# Fitting a helical minibinder to a bacterial acyl-CoA thioesterase

This site on a bacterial acyl-CoA thioesterase poses a problem of mixed chemistry. Its strands and a short loop place branched hydrocarbon side chains beside hydroxyls, an amide and charged groups, and a binder must cover them with side chains projecting from helices.

Target sequence: MNGQQIADLSSKKMWEGDKAAQSLGMKLVSSSPGQAVMTMEITENMSNGHDIAHGGFIFALADTAFAYASNSYGDAHVGQICDIVYIRPSHKGDILTAQAKEVSKTGRTGIYDVNVSTQGKTIAEFRGVSREVSKNFIGITVDNQS

Starting 82-residue minibinder: GKLTPAEEKKEKKRWRLLLEIYTKIIRRLERLRKAGGPLADYHGRLAKKYEKAVAIMKKGVTKKTVEQLERAIDEIMAMLPV

A model of the two together, with the target as the first chain:
């Protein structure tokens, strides 16, 4: 399998059981080796007492995009450290796009940046550190002869 | 085998980033330990695990320190609830 095929299988397996992302109305737009793009519409139930999307939902979107990017190589990664900087407010009806991209990955640790934006304007910047916890969660057979 | 120049360069980039990140985490864990509370001992022990990883990274990238760092990170992960 090539890298894109591995990323596709990884995201398919993750999505099938991802009740959290599905319940929040997230959509996986694309995935590739070390990258993922997700969207989420801000609903009325996501607004805080100032009519602004609650930061926790923005974090959930960024964290989910980070999870798909970090797991895109077929080995299971969990988040070790995550931080977020909120830059602009978002409001009901906004469609947020989270673009996760690998900054560095060697061995069993990865570092990913996620930009969350709407209509080209940055809402938040997120950085996650991932750690491999198991290999080959997608179940592909490795041939030692090749 | 030995690290190739390309592998060494990738490790140095990653370690530079991890050093910055882990140092901030150590400061936060020490603040929590000093504030007291029911998890103060846990925060202190976790901080020491991060300090070990930082000390290894400060020795510089070699085949030995790469292996030592991998084990040190595994020790950190073993303390986490995930």
């Amino acid at each position: 399998m090539n890298g894109q095929q591995i990323a596709d299988l990884s995201s398919k397996k993750m999505w099938e059981g991802d009740k959290a992302a599905q319940s929040l109305g997230m959509k996986l737009v694309s995935s590739s080796p070390g990258q993922a793009v997700m969207t989420m519409e801000i609903t009325e139930n996501m607004s805080n007492g100032h009519d602004i999307a609650h930061g926790g939902f923005i974090f959930a979107l960024a964290d989910t995009a980070f999870a798909y990017a970090s797991n895109s190589y077929g080995d299971a990664h969990v988040g070790q450290i995550c931080d977020i900087v909120y830059i602009r407010p978002s409001h009901k009806g906004d469609i947020l796009t989270a673009q996760a991209k690998e900054v560095s990955k060697t061995g069993r640790t990865g570092i990913y940046d996620v930009n969350v934006s709407t209509q080209g304007k940055t809402i938040a910047e997120f950085r996650g550190v991932s750690r491999e916890v198991s290999k080959n969660f997608i179940g592909i057979t490795v041939d030692n002869q090749s | 085998g030995k690290l190739t120049p390309a592998e060494e360069k990738k490790e140095k980039k990653r370690w530079r980033l991890l050093l910055e990140i882990y140092t901030k985490i150590i400061r936060r864990l020490e603040r929590l330990r000093k504030a007291g509370g029911p998890l103060a001992d846990y925060h202190g022990r976790l901080a020491k695990k991060y300090e070990k990883a930082v000390a290894i990274m400060k020795k510089g990238v070699t085949k030995k320190t790469v292996e030592q760092l991998e084990r040190a990170i595994d020790e950190i992960m073993a303390m986490l609830p995930v």

All structures and binding effects here come from computation, not measurement.

Initially, the binder's first helix runs from target Thr106 across Ile111 to Ile81, its second reaches target Gln80, and its third meets target Arg108 and Arg131. Each round makes replacements in the parent sequence, the best design so far, and only an improvement is carried forward.

## 1. L18A and Y50R

With L18A and Y50R, the design is predicted to bind worse. In the parent, binder Leu18 rests against target Thr109 and Ile111, while binder Tyr50 hydrogen-bonds to target Gln80. The variant cannot be placed reliably. Lost packing or the new charge could each be responsible.

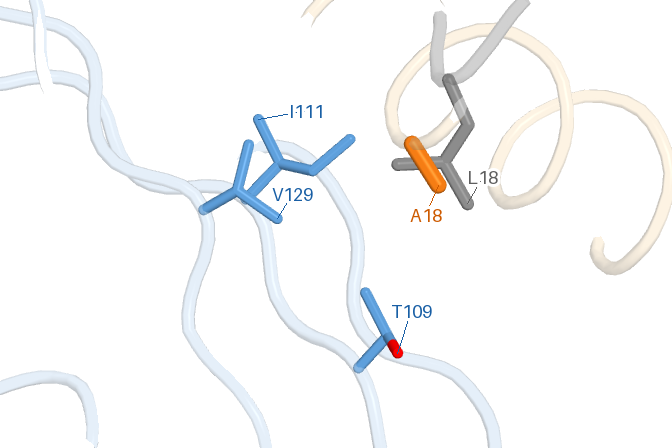
L18A, with the variant laid onto the earlier pose, showing the old side chain in gray, the new in orange, and target Thr109, Ile111 and Val129 in blue. Dashes in these pictures mark polar contacts in a single prediction; only those that persist from model to model count as bonds in the text.

## 2. E11S and R14M

E11S and R14M together greatly outperform the parent in silico, and both are kept. Binder Ser11 only grazes target Thr106, where glutamate had packed. Binder Arg14 contacted only Thr106, with a hydrogen bond, whereas Met14 lies against target Ser104, Lys105, Thr106, Thr109, Gly110 and Ile111. A flexible, uncharged chain plausibly settles more easily here, although this round cannot separate the replacements.

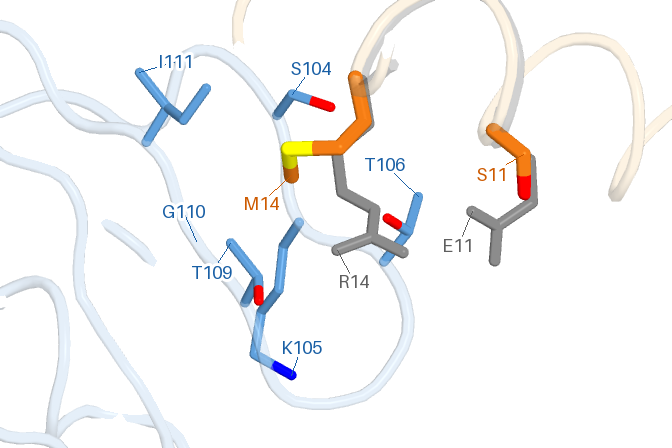
R14M and E11S beside target Ser104 to Thr106 and Thr109 to Ile111.

## 3. L17V and I73L

Under L17V and I73L, the modelled interface deteriorates sharply. Binder Leu17 had touched target Ile111, and binder Ile73 target Arg131; now no dependable arrangement emerges. Both replacements remain hydrophobic, which suggests that reach or branching matters in at least one position.

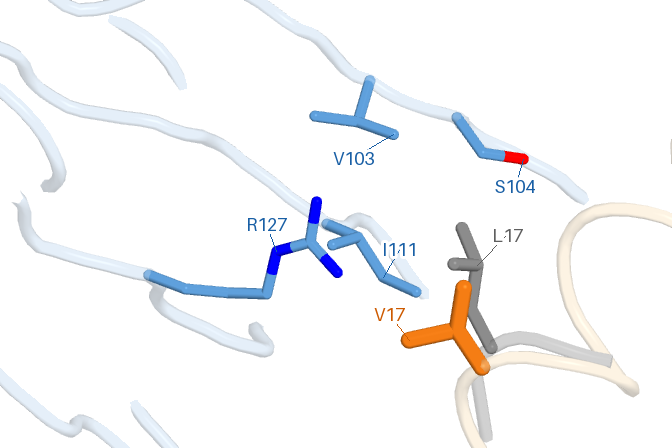
L17V near target Val103, Ser104, Ile111 and Arg127.

## 4. K12R

K12R leaves predicted binding about the same, so the parent sequence stands. Neither side chain at binder position 12 makes lasting contact with the target, and the positive charge is conserved.

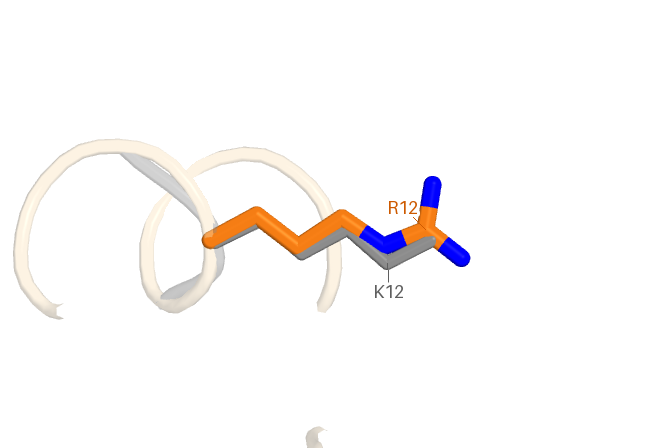
K12R, with no target residue near enough to draw.

## 5. M14R and L80E

The pairing of M14R and L80E underperforms badly in silico. The broad contact at binder position 14 shrinks to target Thr106, and binder Lys13 loses its hydrogen bond to the target's Val103 backbone. Binder position 80 gives up a faint touch on target Gln80, while binder Leu17 gains target Arg127. Losing methionine seems the likelier cause, though it is not isolated here.

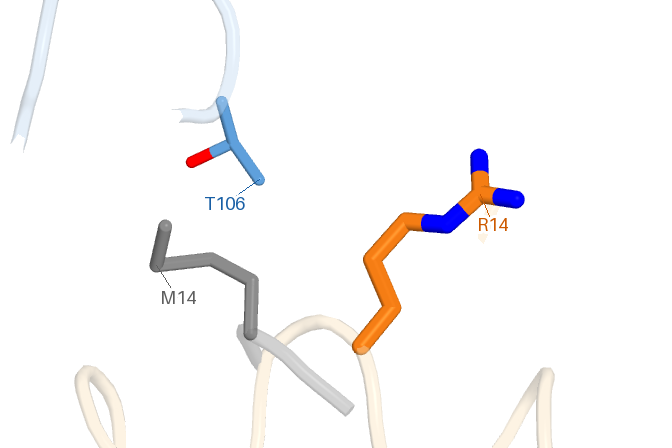
M14R beside target Thr106, with the old binder laid onto the new pose.

## 6. K9A and S11E

K9A with S11E improves the modelled interface, and both enter the parent sequence. Binder position 9 has no stable target contact before or after. The restored binder Glu11 packs against target Thr106 and hydrogen-bonds to it, and binder Lys13 gains packing with target Val103. Glutamate reaches farther than serine and is a good hydrogen-bond acceptor, but alanine may also help by favoring the helix.

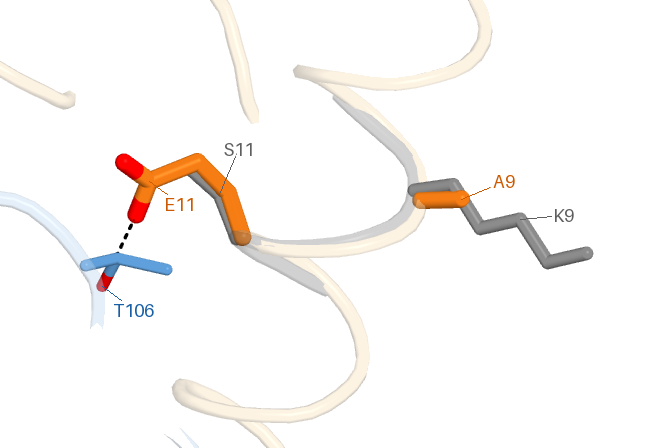
S11E and K9A, shown with target Thr106.

## 7. M14R

On its own, M14R is predicted to bind far worse. Binder Arg14 hydrogen-bonds to target Thr106 and touches Thr109, but gives up methionine's contacts with target Ser104, Lys105, Gly110 and Ile111. Binder Lys13 also loses its packing with target Val103. This round isolates position 14: one hydrogen bond apparently cannot repay the lost fit, and arginine's charge is probably costly to shield from water.

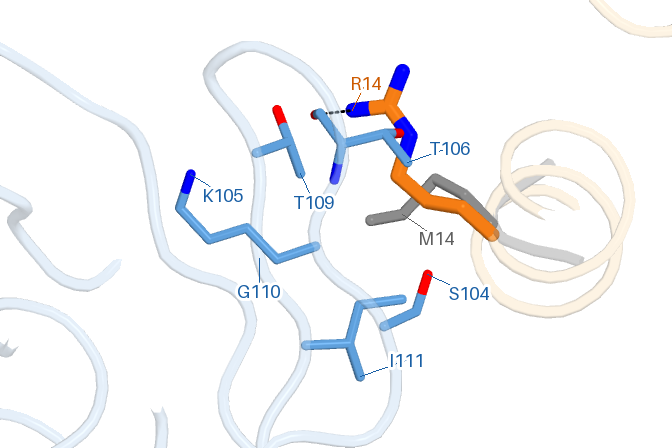
M14R among target Ser104 to Thr106 and Thr109 to Ile111.

## 8. E70A and I73K

Combining E70A and I73K makes the modelled interface deteriorate severely. In the parent, binder Glu70 forms salt bridges with target Arg108 and Arg131, and binder Ile73 lies against the latter. The variant has no trustworthy placement. Removing an acid and adding a base near two arginines is likely unfavorable, though the blame cannot be divided.

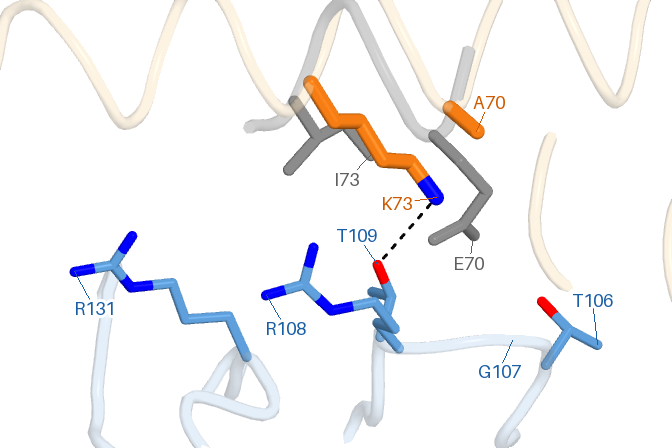
E70A and I73K near target Thr106 to Thr109 and Arg131.

## 9. E70D and V82I

E70D plus V82I roughly matches the parent in silico, and neither is adopted. Binder Asp70 keeps both salt bridges and the backbone hydrogen bond with target Arg131, suggesting that charge matters more than length here. Binder Ile82 only brushes target Val78 and Gly79, where valine had packed against Val78.

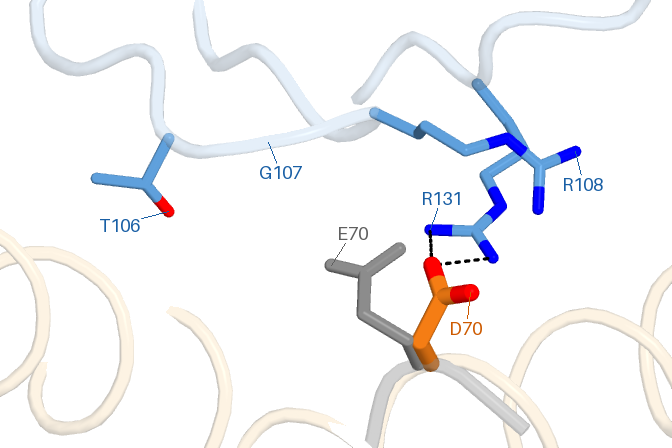
E70D with target Thr106, Gly107, Arg108 and Arg131.

## 10. M77R and V82I

A design carrying M77R and V82I is predicted to bind much worse. Binder Met77 had nestled against target Gln80 and Arg131, but arginine merely skims target Val78, Arg131 and Val133, and binder Ile82 holds no contact. Binder Tyr22 and Tyr50 lose their hydrogen bonds to Gln80, and binder Ile21 leaves target Val129. Since V82I was tolerated alongside E70D, suspicion falls on the new positive charge near Arg131.

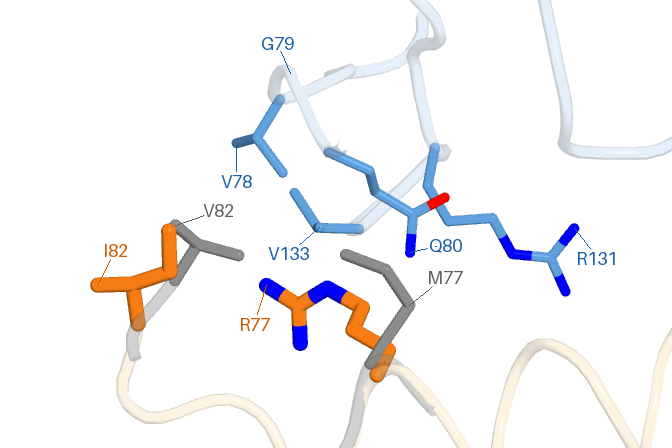
M77R and V82I near target Val78 to Gln80, Arg131 and Val133.

## 11. E11T

E11T underperforms in silico. Binder Thr11 still touches target Thr106 but lacks glutamate's hydrogen bond, perhaps because it is too short. Binder Lys13 loses packing with target Val103. A new hydrogen bond from binder Lys10 to the target's Lys105 backbone, and contact between binder Met14 and Thr106, apparently fail to compensate.

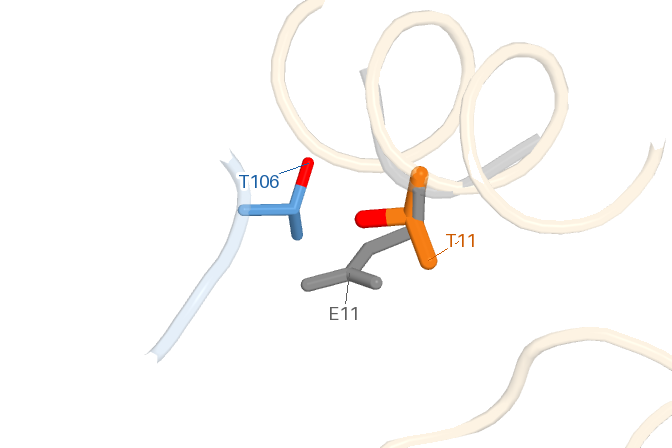
E11T beside target Thr106.

## 12. L17T

After L17T, predicted binding is far worse. Binder Thr17 still meets target Ile111, but binder Lys13 loses both contacts with target Val103, and binder Met14 loses target Gly110. A shorter, polar, beta-branched residue probably covers isoleucine poorly and unsettles its neighbors along the helix.

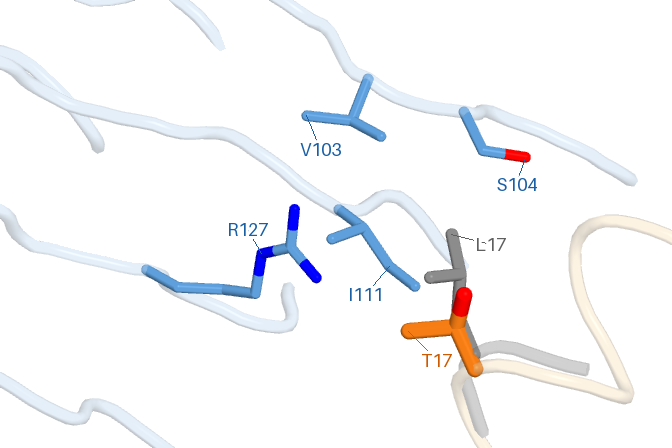
L17T near target Val103, Ser104, Ile111 and Arg127.

## 13. I25E

I25E is predicted to bind better and joins the parent sequence. Binder Glu25 lies against target Ile81, as isoleucine did. At target Gln80, binder Tyr22 gains packing while binder Tyr50 loses its hydrogen bond. These contacts do not readily explain the gain.

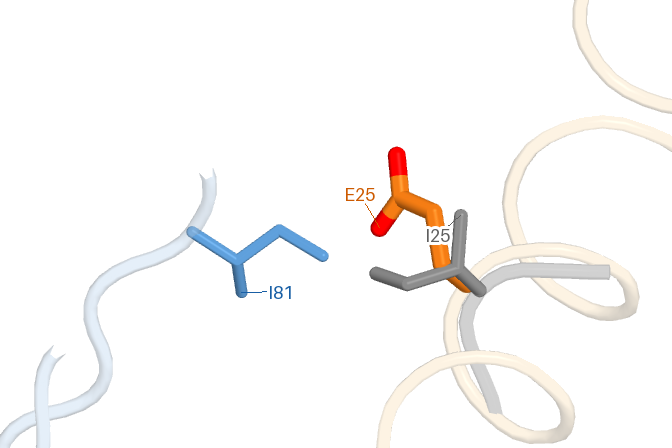
I25E beside target Ile81.

## 14. E11F and L18W

With E11F and L18W, the design underperforms by a wide margin in silico. No reliable bound structure is found. Phenylalanine cannot reproduce binder Glu11's hydrogen bond to target Thr106, and tryptophan may crowd the space binder Leu18 occupied against target Thr109 and Ile111. Either could account for the loss.

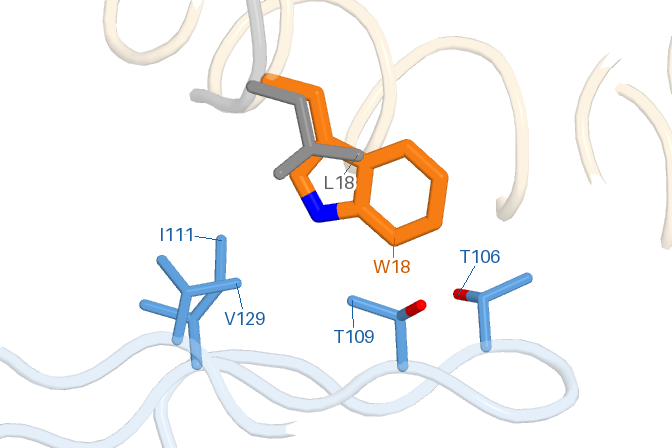
L18W near target Thr106, Thr109, Ile111 and Val129.

## 15. K13I and M14A

K13I and M14A cause the modelled interface to deteriorate. Binder Ile13 drops lysine's contacts with target Val103, and binder Ala14 reaches only target Thr106. Binder Lys10 and Leu17 also lose their packing. New hydrogen bonds from binder Trp15 to Thr106 and binder Tyr50 to target Gln80 may cushion the loss, which cannot be assigned to one replacement.

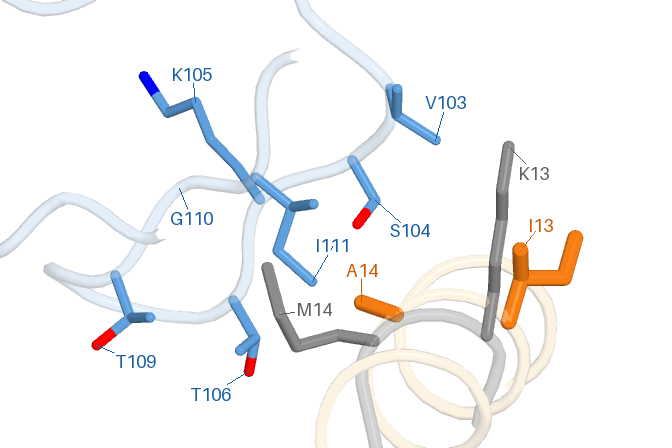
M14A and K13I among target Val103 to Thr106 and Thr109 to Ile111.

## 16. E11K and E70K

The charge reversals E11K and E70K are predicted to bind far worse. Binder Lys11 loses the hydrogen bond to target Thr106 and hardly reaches it. Binder Lys70 retains the backbone hydrogen bond with target Arg131 but loses the salt bridge. Both lysines probably face repulsion from this basic region of the target.

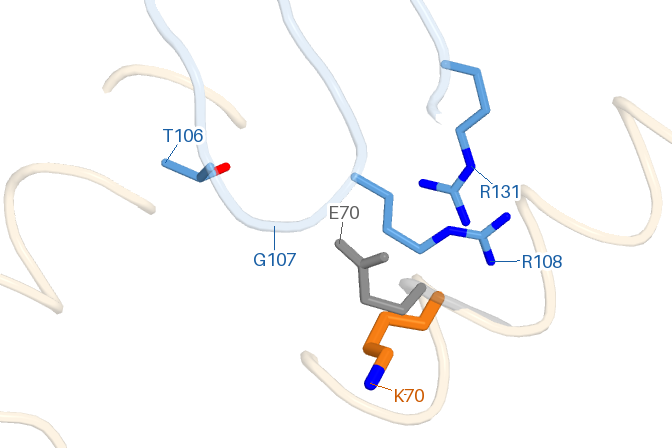
E70K with target Thr106, Gly107, Arg108 and Arg131.

## What this target wants from a binder

The best design comes from round 13. It carries K9A, R14M and I25E, with Glu11 restored, and is predicted to bind far better than the start, with a confidently modelled interface.

Final sequence: GKLTPAEEAKEKKMWRLLLEIYTKEIRRLERLRKAGGPLADYHGRLAKKYEKAVAIMKKGVTKKTVEQLERAIDEIMAMLPV

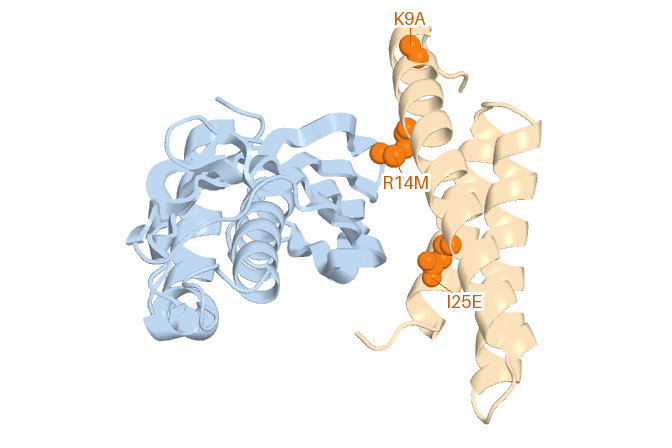
The final complex, with the target pale blue, the binder pale orange, and side chains that differ from the start as orange spheres.

On the binder's first helix, the predictions favor methionine at position 14, spread across the target's strands from Ser104 to Ile111. They also favor leucine at 17 against target Ile111 and glutamate at 11 bonding to target Thr106. Glutamate beats isoleucine at 25 for unclear reasons. Binder Lys13 and Leu18 look worth keeping, though they were replaced only in pairs.

On the third helix, paired replacements point to an acid at 70, either glutamate or aspartate, with nonpolar Ile73 and Met77 against target Arg131. Several other binder contacts remain untested: Asp74 pairs with target Arg108 and Arg131, Lys24 with target Asp83, and Ile21 and Tyr22 cover target Ile81.

The predictions most clearly disfavor arginine at binder position 14 and threonine at 17 or, less severely, 11. More tentatively, they argue against positive charge at 70, 73 or 77 and against large changes in size at 18.